# Mutating an antibody Fv against a bacterial DsrE family protein

The target is a bacterial DsrE family protein with the sequence: MAEELKLLIHVAQKERWDIATKNALNFLKTAKEGETLKVVLIANGDSVTRCTKCDRALFDNLKQLVLDGGKVFLCENSLRNFEIPKSRLPEVFDTVPAAIRALVDYQRDGWIYVRP

The starting binder is an antibody Fv with the sequences: VH: QVQLVQSGAEVKKPGSSVKVSCKASGGSIFDRAYGWVRQAPGQGLEWVGSVILLKGKINYARKFQGRVTITADKSSNIAYMELTSLRFEDTAVYYCARLEKGWYPDYPGRHYYAMAVWGQGTTVTVSS VL: QSALTQPPSASGSPGQSVTISCTGTYNDVGRYGYVSWYQQHAGKVPKLMIFEGKPASSGVPDRFSGSKSGNTASLTVSGLQAEDEADYYCSSNADSPLNIVFGGGTKLTVL

The site comprises a helical face (F59, K63, Q64, V66 and L67), a loop running from K86 to F93, and the strand residue D94. Binder residues are marked HC for heavy chain or LC for light chain and are numbered sequentially along each chain; residues without a prefix belong to the target. Every structure and binding outcome described here is computed, and none is measured. Each variant is made from, and compared with, the running best, which is initially the starting design.

## HC W to F at position 103

Changing W to F at HC position 103, in CDR-H3, leaves predicted binding about the same. The tryptophan rests against K86, and the phenylalanine reaches both K86 and S87. Elsewhere, HC F30 gains contact with L67, while HC R32 loses a hydrogen bond to S87 and HC P108 leaves P97. Either ring appears adequate here, and the starting design is retained.

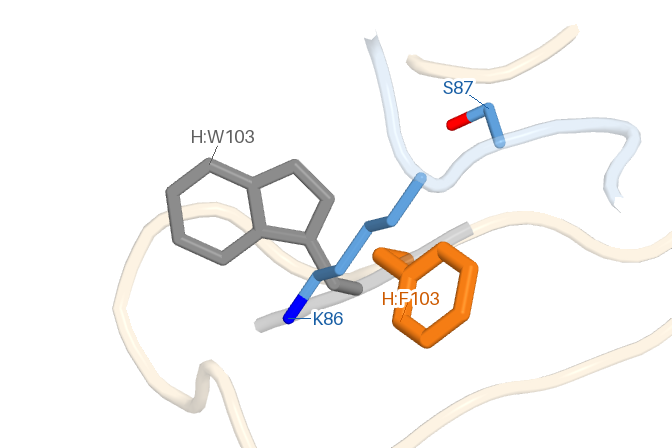
HC W to F at position 103 beside K86 and S87, with the old side chain gray, the new one orange and target residues blue. Here and below, any dashes link polar atoms that lie close in one sampled model; the text counts only contacts that most of the models share.

## HC K to Y at position 101

With K to Y at HC position 101, predicted binding is far weaker. The CDR-H3 lysine forms a salt bridge with E91, which a neutral, bulky tyrosine cannot reproduce. The variant has no reliable modelled placement on the target, so the importance of that charge is an inference from the old contact.

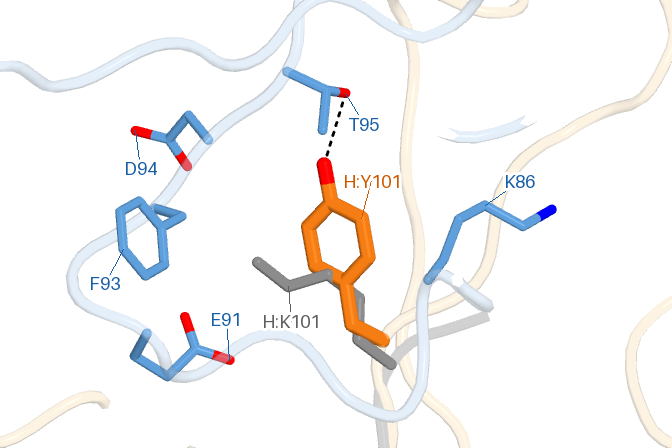
HC K to Y at position 101, shown with K86, E91, F93, D94 and T95.

## HC L to V at position 54, P to S at 108 and G to S at 109

This variant combines L to V at HC position 54, P to S at 108 and G to S at 109, and predicted affinity decreases. The CDR-H2 leucine lies between helix and loop, against K63, V66, L67, E91 and V92; the shorter valine no longer reaches L67. In CDR-H3, HC S108 gives up the proline's contact with P97 and only grazes K86, while HC S109 still hydrogen-bonds to E76. Lost packing is a plausible cause, but no single mutation can be blamed.

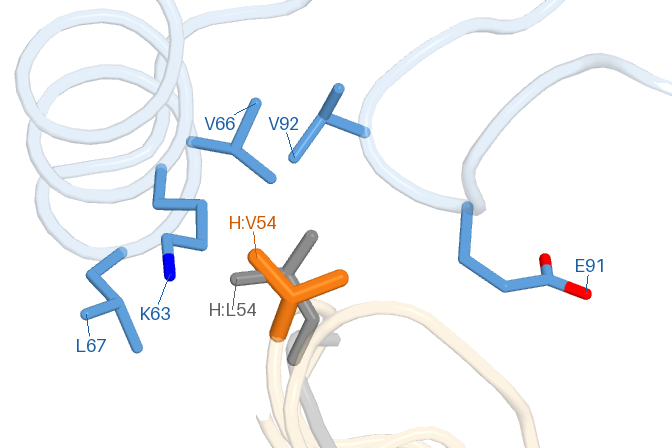
HC L to V at position 54, shown with K63, V66, L67, E91 and V92.

## HC L to I at position 54

Predicted binding is also weaker with L to I alone at HC position 54. Isoleucine keeps L67 but loses V92, and HC R32 loses hydrogen bonds to the S87 and L89 backbone. Since the two side chains are isomers, shape probably matters: branching next to the backbone may suit this hydrophobic patch less well.

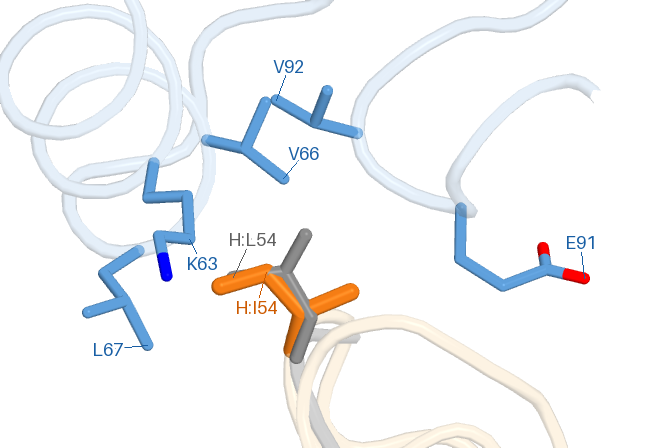
HC L to I at position 54 among K63, V66, L67, E91 and V92.

## HC I to A at position 52

The mutation I to A at HC position 52 has little effect on predicted affinity. The CDR-H2 isoleucine sits against E91, which alanine only brushes. HC K101 gains a hydrogen bond to the F93 backbone, while HC R32 loses its bond to S87. The isoleucine's packing seems dispensable or readily compensated, but without a gain the mutation is not carried forward.

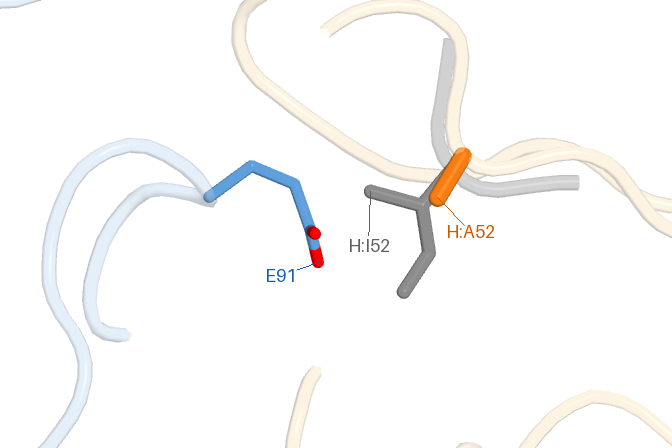
HC I to A at position 52 next to E91.

## HC D to I at position 31

Predicted affinity decreases sharply with D to I at HC position 31. This CDR-H1 aspartate ties both halves of the site together: it lies against F59, forms a salt bridge with K63 and makes a backbone-to-backbone hydrogen bond with E91. No dependable complex emerges for the variant. Isoleucine cannot pair with the charge of K63, and its branching may also disturb the CDR.

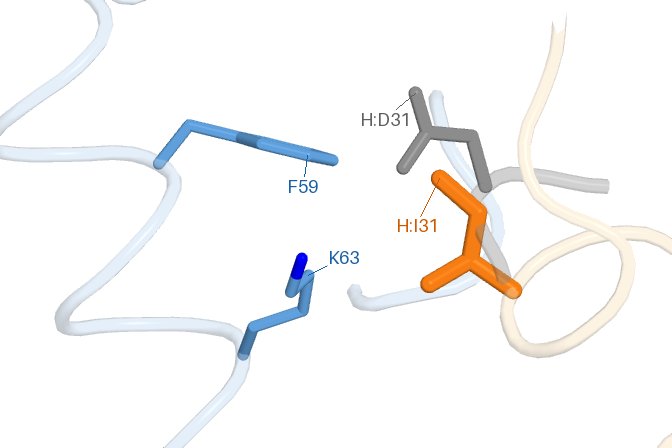
HC D to I at position 31, shown with F59 and K63.

## HC K to Y at position 55

The variant with K to Y at HC position 55 is predicted to bind far more weakly. The CDR-H2 lysine forms salt bridges with E91 and D94 and hydrogen-bonds to the E91 backbone. With tyrosine, the position of the antibody becomes uncertain. The likely explanation is that these acidic residues favor a flexible, positively charged partner.

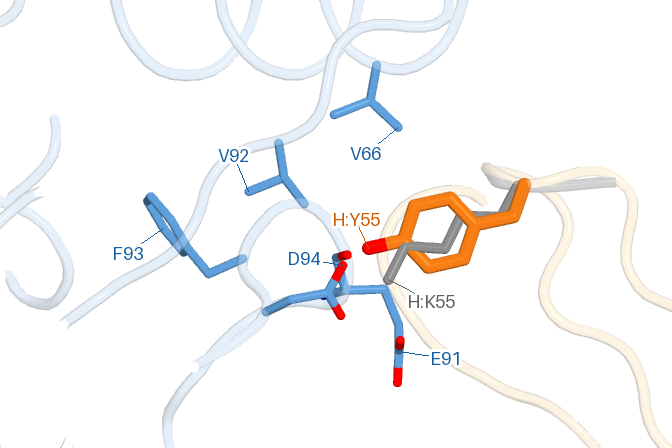
HC K to Y at position 55, with the variant laid onto the earlier design's pose near V66, E91, V92, F93 and D94.

## HC K to R at position 101

Changing K to R at HC position 101 makes predicted binding stronger. Whereas lysine pairs with E91 alone, arginine forms salt bridges with both E91 and D94 and hydrogen-bonds to the backbone of L89, P90 and F93. Its broad guanidinium group keeps the charge while donating hydrogen bonds in several directions, which probably suits the loop's exposed carbonyls. This variant becomes the running best.

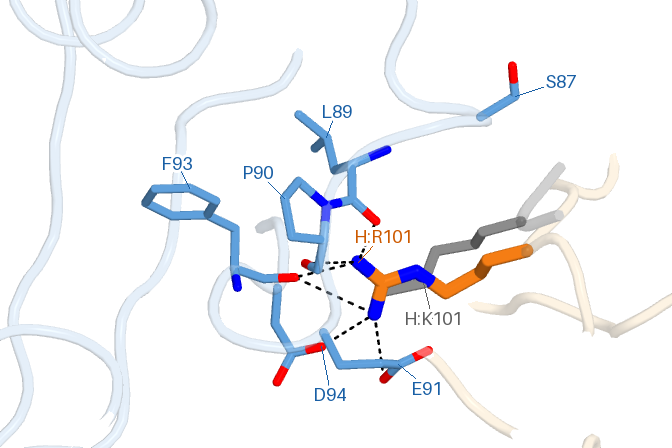
HC K to R at position 101, shown with S87, L89, P90, E91, F93 and D94.

## HC Y to H at position 112

With Y to H at HC position 112, predicted affinity decreases. Neither residue makes a persistent contact with the target, although the backbone hydrogen bond from HC G109 to E76 disappears. The tyrosine may help to shape CDR-H3, but the contacts do not establish this.

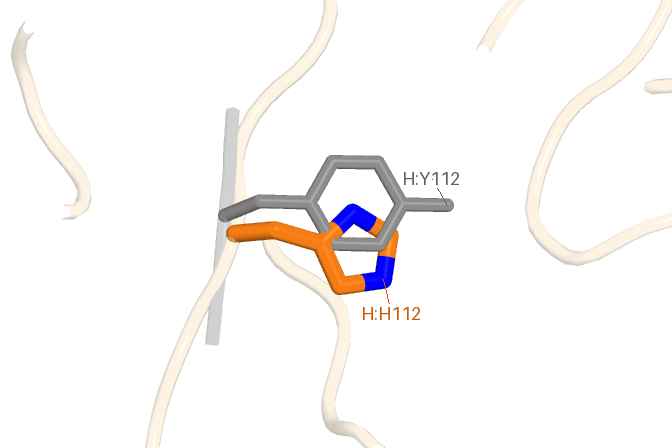
HC Y to H at position 112, with no target residue close enough to be drawn.

## HC L to F at position 54

The mutation L to F at HC position 54 weakens predicted binding. The ring keeps most of the leucine's partners but loses L67. Nearby, HC D31 packs more against K63 but loses F59 and its backbone bond with E91, and HC R32 loses its bond to L89. Extra bulk appears to unsettle CDR-H1. Together with the isoleucine and valine variants, this suggests a patch that selects for leucine's shape.

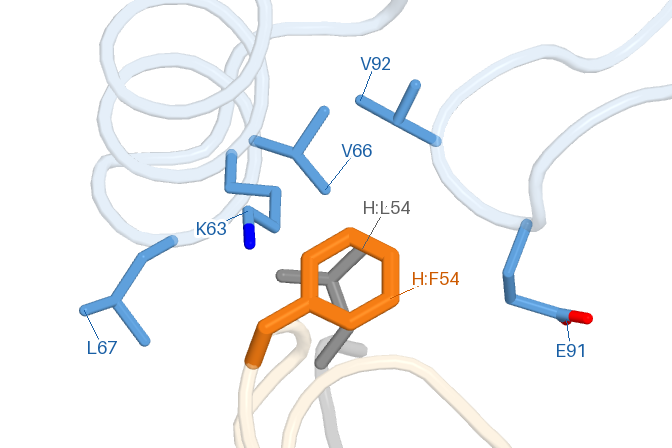
HC L to F at position 54 among K63, V66, L67, E91 and V92.

## HC R to Y at position 32, R to K at 101 and W to F at 103

Predicted affinity is essentially unchanged when R to Y at HC position 32 is combined with R to K at 101 and W to F at 103. HC Y32 rests on P90 in place of the arginine's hydrogen bonds to the R88 and L89 backbone. HC K101 keeps the E91 salt bridge and makes a backbone bond with R88, but loses D94 and the arginine's other hydrogen bonds. HC F103 trades T95 for S87.

LC F51 and LC E52 now engage R88 and S87, respectively, while HC P108 and HC G109 lose their contacts. Gains may offset losses, so the result does not show that lysine equals arginine at HC position 101. The running best is unchanged.

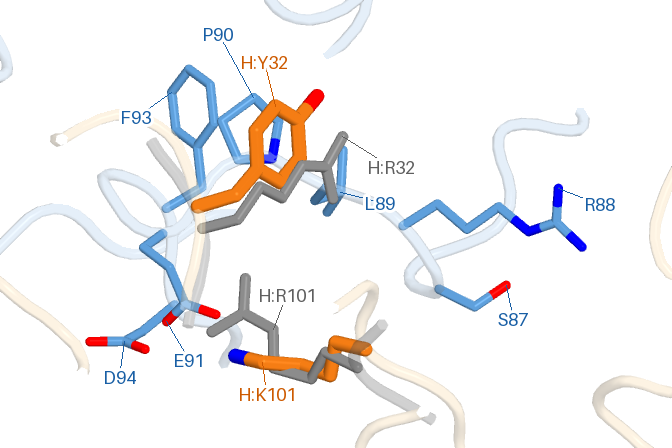
HC R to K at position 101 and R to Y at position 32, shown with S87, R88, L89, P90, E91, F93 and D94.

## HC E to D at position 100

Predicted affinity increases with E to D at HC position 100. The CDR-H3 glutamate only skims S87, whereas aspartate lies against R88 and forms a salt bridge with it. HC R101 adds a backbone bond with R88, LC F51 meets the same residue, and LC E52 hydrogen-bonds to S87. The shorter side chain probably positions its charge better and lets the loop settle against both chains. The mutation joins HC R101 in the running best.

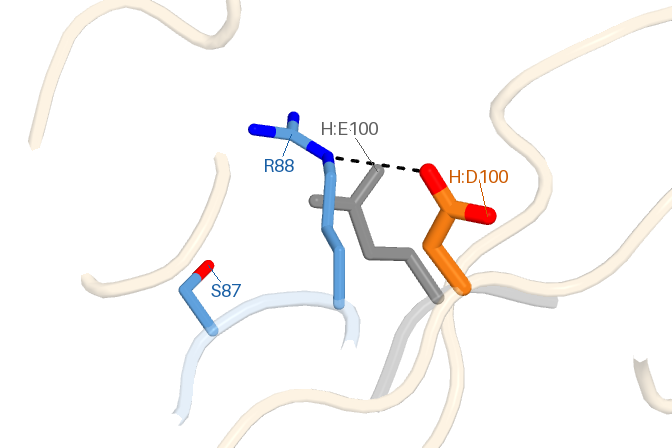
HC E to D at position 100 beside S87 and R88.

## HC R to Y at position 32

On its own, R to Y at HC position 32 leaves predicted binding much as it was. The arginine now touches P90 as well as hydrogen-bonding to the R88 and L89 backbone. Tyrosine keeps only the P90 contact, and LC E52 no longer packs against S87. Aromatic rings sit well on proline, which may make up for the lost bonds. The running best keeps its arginine.

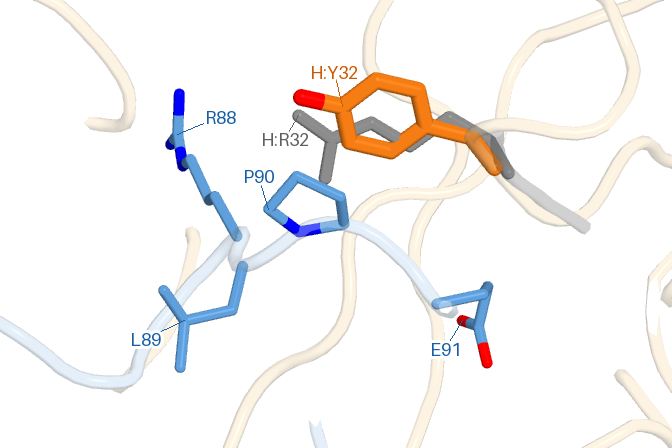
HC R to Y at position 32, shown with R88, L89, P90 and E91.

## HC A to P at position 33, K to F at 55 and P to I at 108

Combining A to P at HC position 33, K to F at 55 and P to I at 108 makes predicted binding far weaker. The antibody shifts on the target. HC F55 abandons the salt bridges with E91 and D94 and lies against K63, V66, E91 and V92. HC P33 loses the alanine's marginal contact with E91, and HC I108 grazes K53, C54 and D55 instead of E76 and P97. HC D31 also loses its hold on F59, K63 and E91.

The result agrees with the earlier aromatic substitution of HC K55, although the other mutations may contribute.

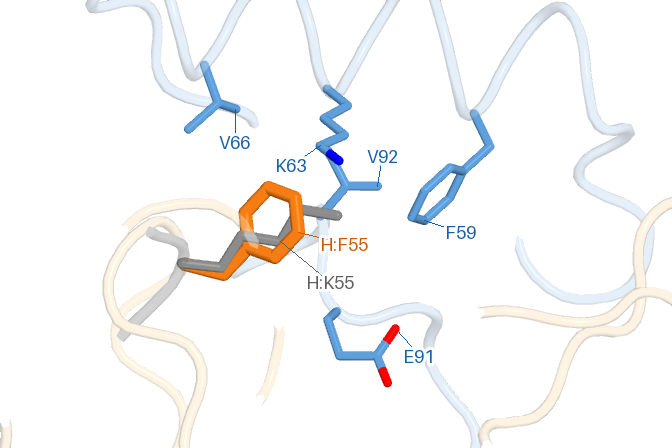
HC K to F at position 55, with the old binder laid onto the new pose near F59, K63, V66, E91 and V92.

## HC S to T at position 28, R to M at 32 and R to S at 101

A large decrease in predicted affinity follows S to T at HC position 28, R to M at 32 and R to S at 101. The variant cannot be placed on the target with confidence. HC S28 has only a slight contact with K63, and HC R32 has already tolerated one replacement. Suspicion therefore falls on HC S101, which is too short and lacks the charge to bridge E91 and D94, though its effect is not isolated.

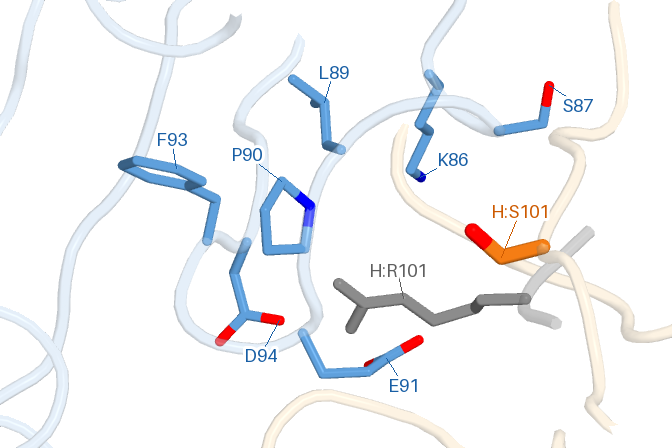
HC R to S at position 101, shown with K86, S87, L89, P90, E91, F93 and D94.

## HC Y to R at position 107

Changing Y to R at HC position 107 makes no appreciable difference to predicted binding. Neither side chain engages the target consistently, so the added charge presumably finds no partner. The mutation is not retained.

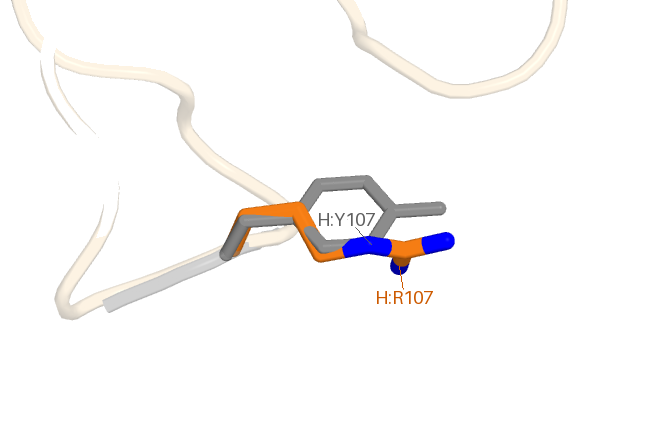
HC Y to R at position 107, with no target residue near enough to be shown.

## HC R to Y at position 32, G to R at 56 and W to F at 103

With R to Y at HC position 32, G to R at 56 and W to F at 103, predicted binding is stronger. In CDR-H2, where glycine has no lasting contact, HC R56 hydrogen-bonds to the L67 backbone. HC Y32 again keeps P90 while giving up the arginine's hydrogen bonds, and HC F103 lies against K86 and S87 without the tryptophan's bond to the K86 backbone. HC R101 loses its bond to L89 and its packing against E91, and LC E52 its packing against S87.

The mutations at HC positions 32 and 103 are each neutral alone, which makes HC R56 a plausible source of the gain. It is never tested alone, however, so the credit belongs to the combination, which becomes the running best.

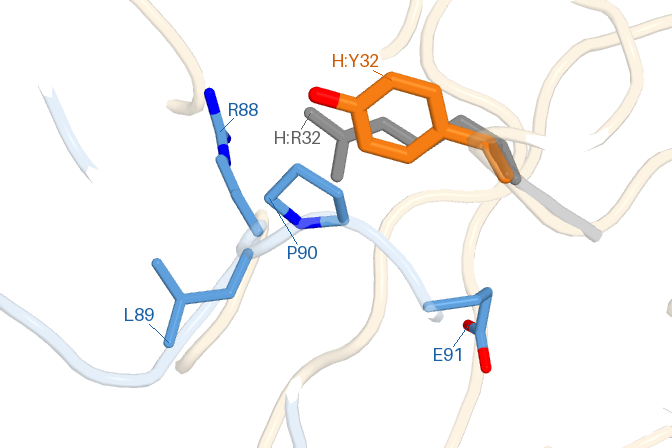
HC R to Y at position 32 near R88, L89, P90 and E91.

## The resulting design

The best design overall carries five HC mutations: R to Y at position 32, G to R at 56, E to D at 100, K to R at 101 and W to F at 103. Its predicted binding is far stronger than that of the starting design, and its interface is modelled with confidence.

Its sequences are: VH: QVQLVQSGAEVKKPGSSVKVSCKASGGSIFDYAYGWVRQAPGQGLEWVGSVILLKRKINYARKFQGRVTITADKSSNIAYMELTSLRFEDTAVYYCARLDRGFYPDYPGRHYYAMAVWGQGTTVTVSS VL: QSALTQPPSASGSPGQSVTISCTGTYNDVGRYGYVSWYQQHAGKVPKLMIFEGKPASSGVPDRFSGSKSGNTASLTVSGLQAEDEADYYCSSNADSPLNIVFGGGTKLTVL

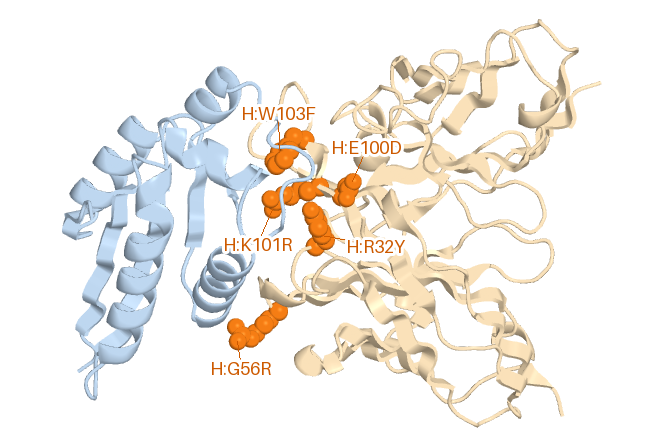
The whole final complex, with the target pale blue, the binder pale orange and side chains that differ from the start as orange spheres.

## What the target asks of a binder

The predictions favor charge complementarity across the site. The acidic pair E91 and D94 is best met by long, positive side chains: lysine at HC position 55 and arginine at 101, which also reaches the loop backbone. The basic residues K63 and R88 are matched by aspartates at HC positions 31 and 100. Between helix and loop, leucine at HC position 54 fits the patch around V66, L67 and V92 better than the alternatives tried.

The surrounding positions appear more permissive. HC position 32 accepts arginine or tyrosine, 103 either aromatic tried, 52 alanine and 107 arginine. Arginine at HC position 56 offers a bond to the L67 backbone, though its individual value is uncertain.

The predictions disfavor removing the charge at HC positions 31, 55 or 101 and reshaping the side chain at 54. They also favor keeping HC Y112, which shows that a residue can matter without steadily touching the target.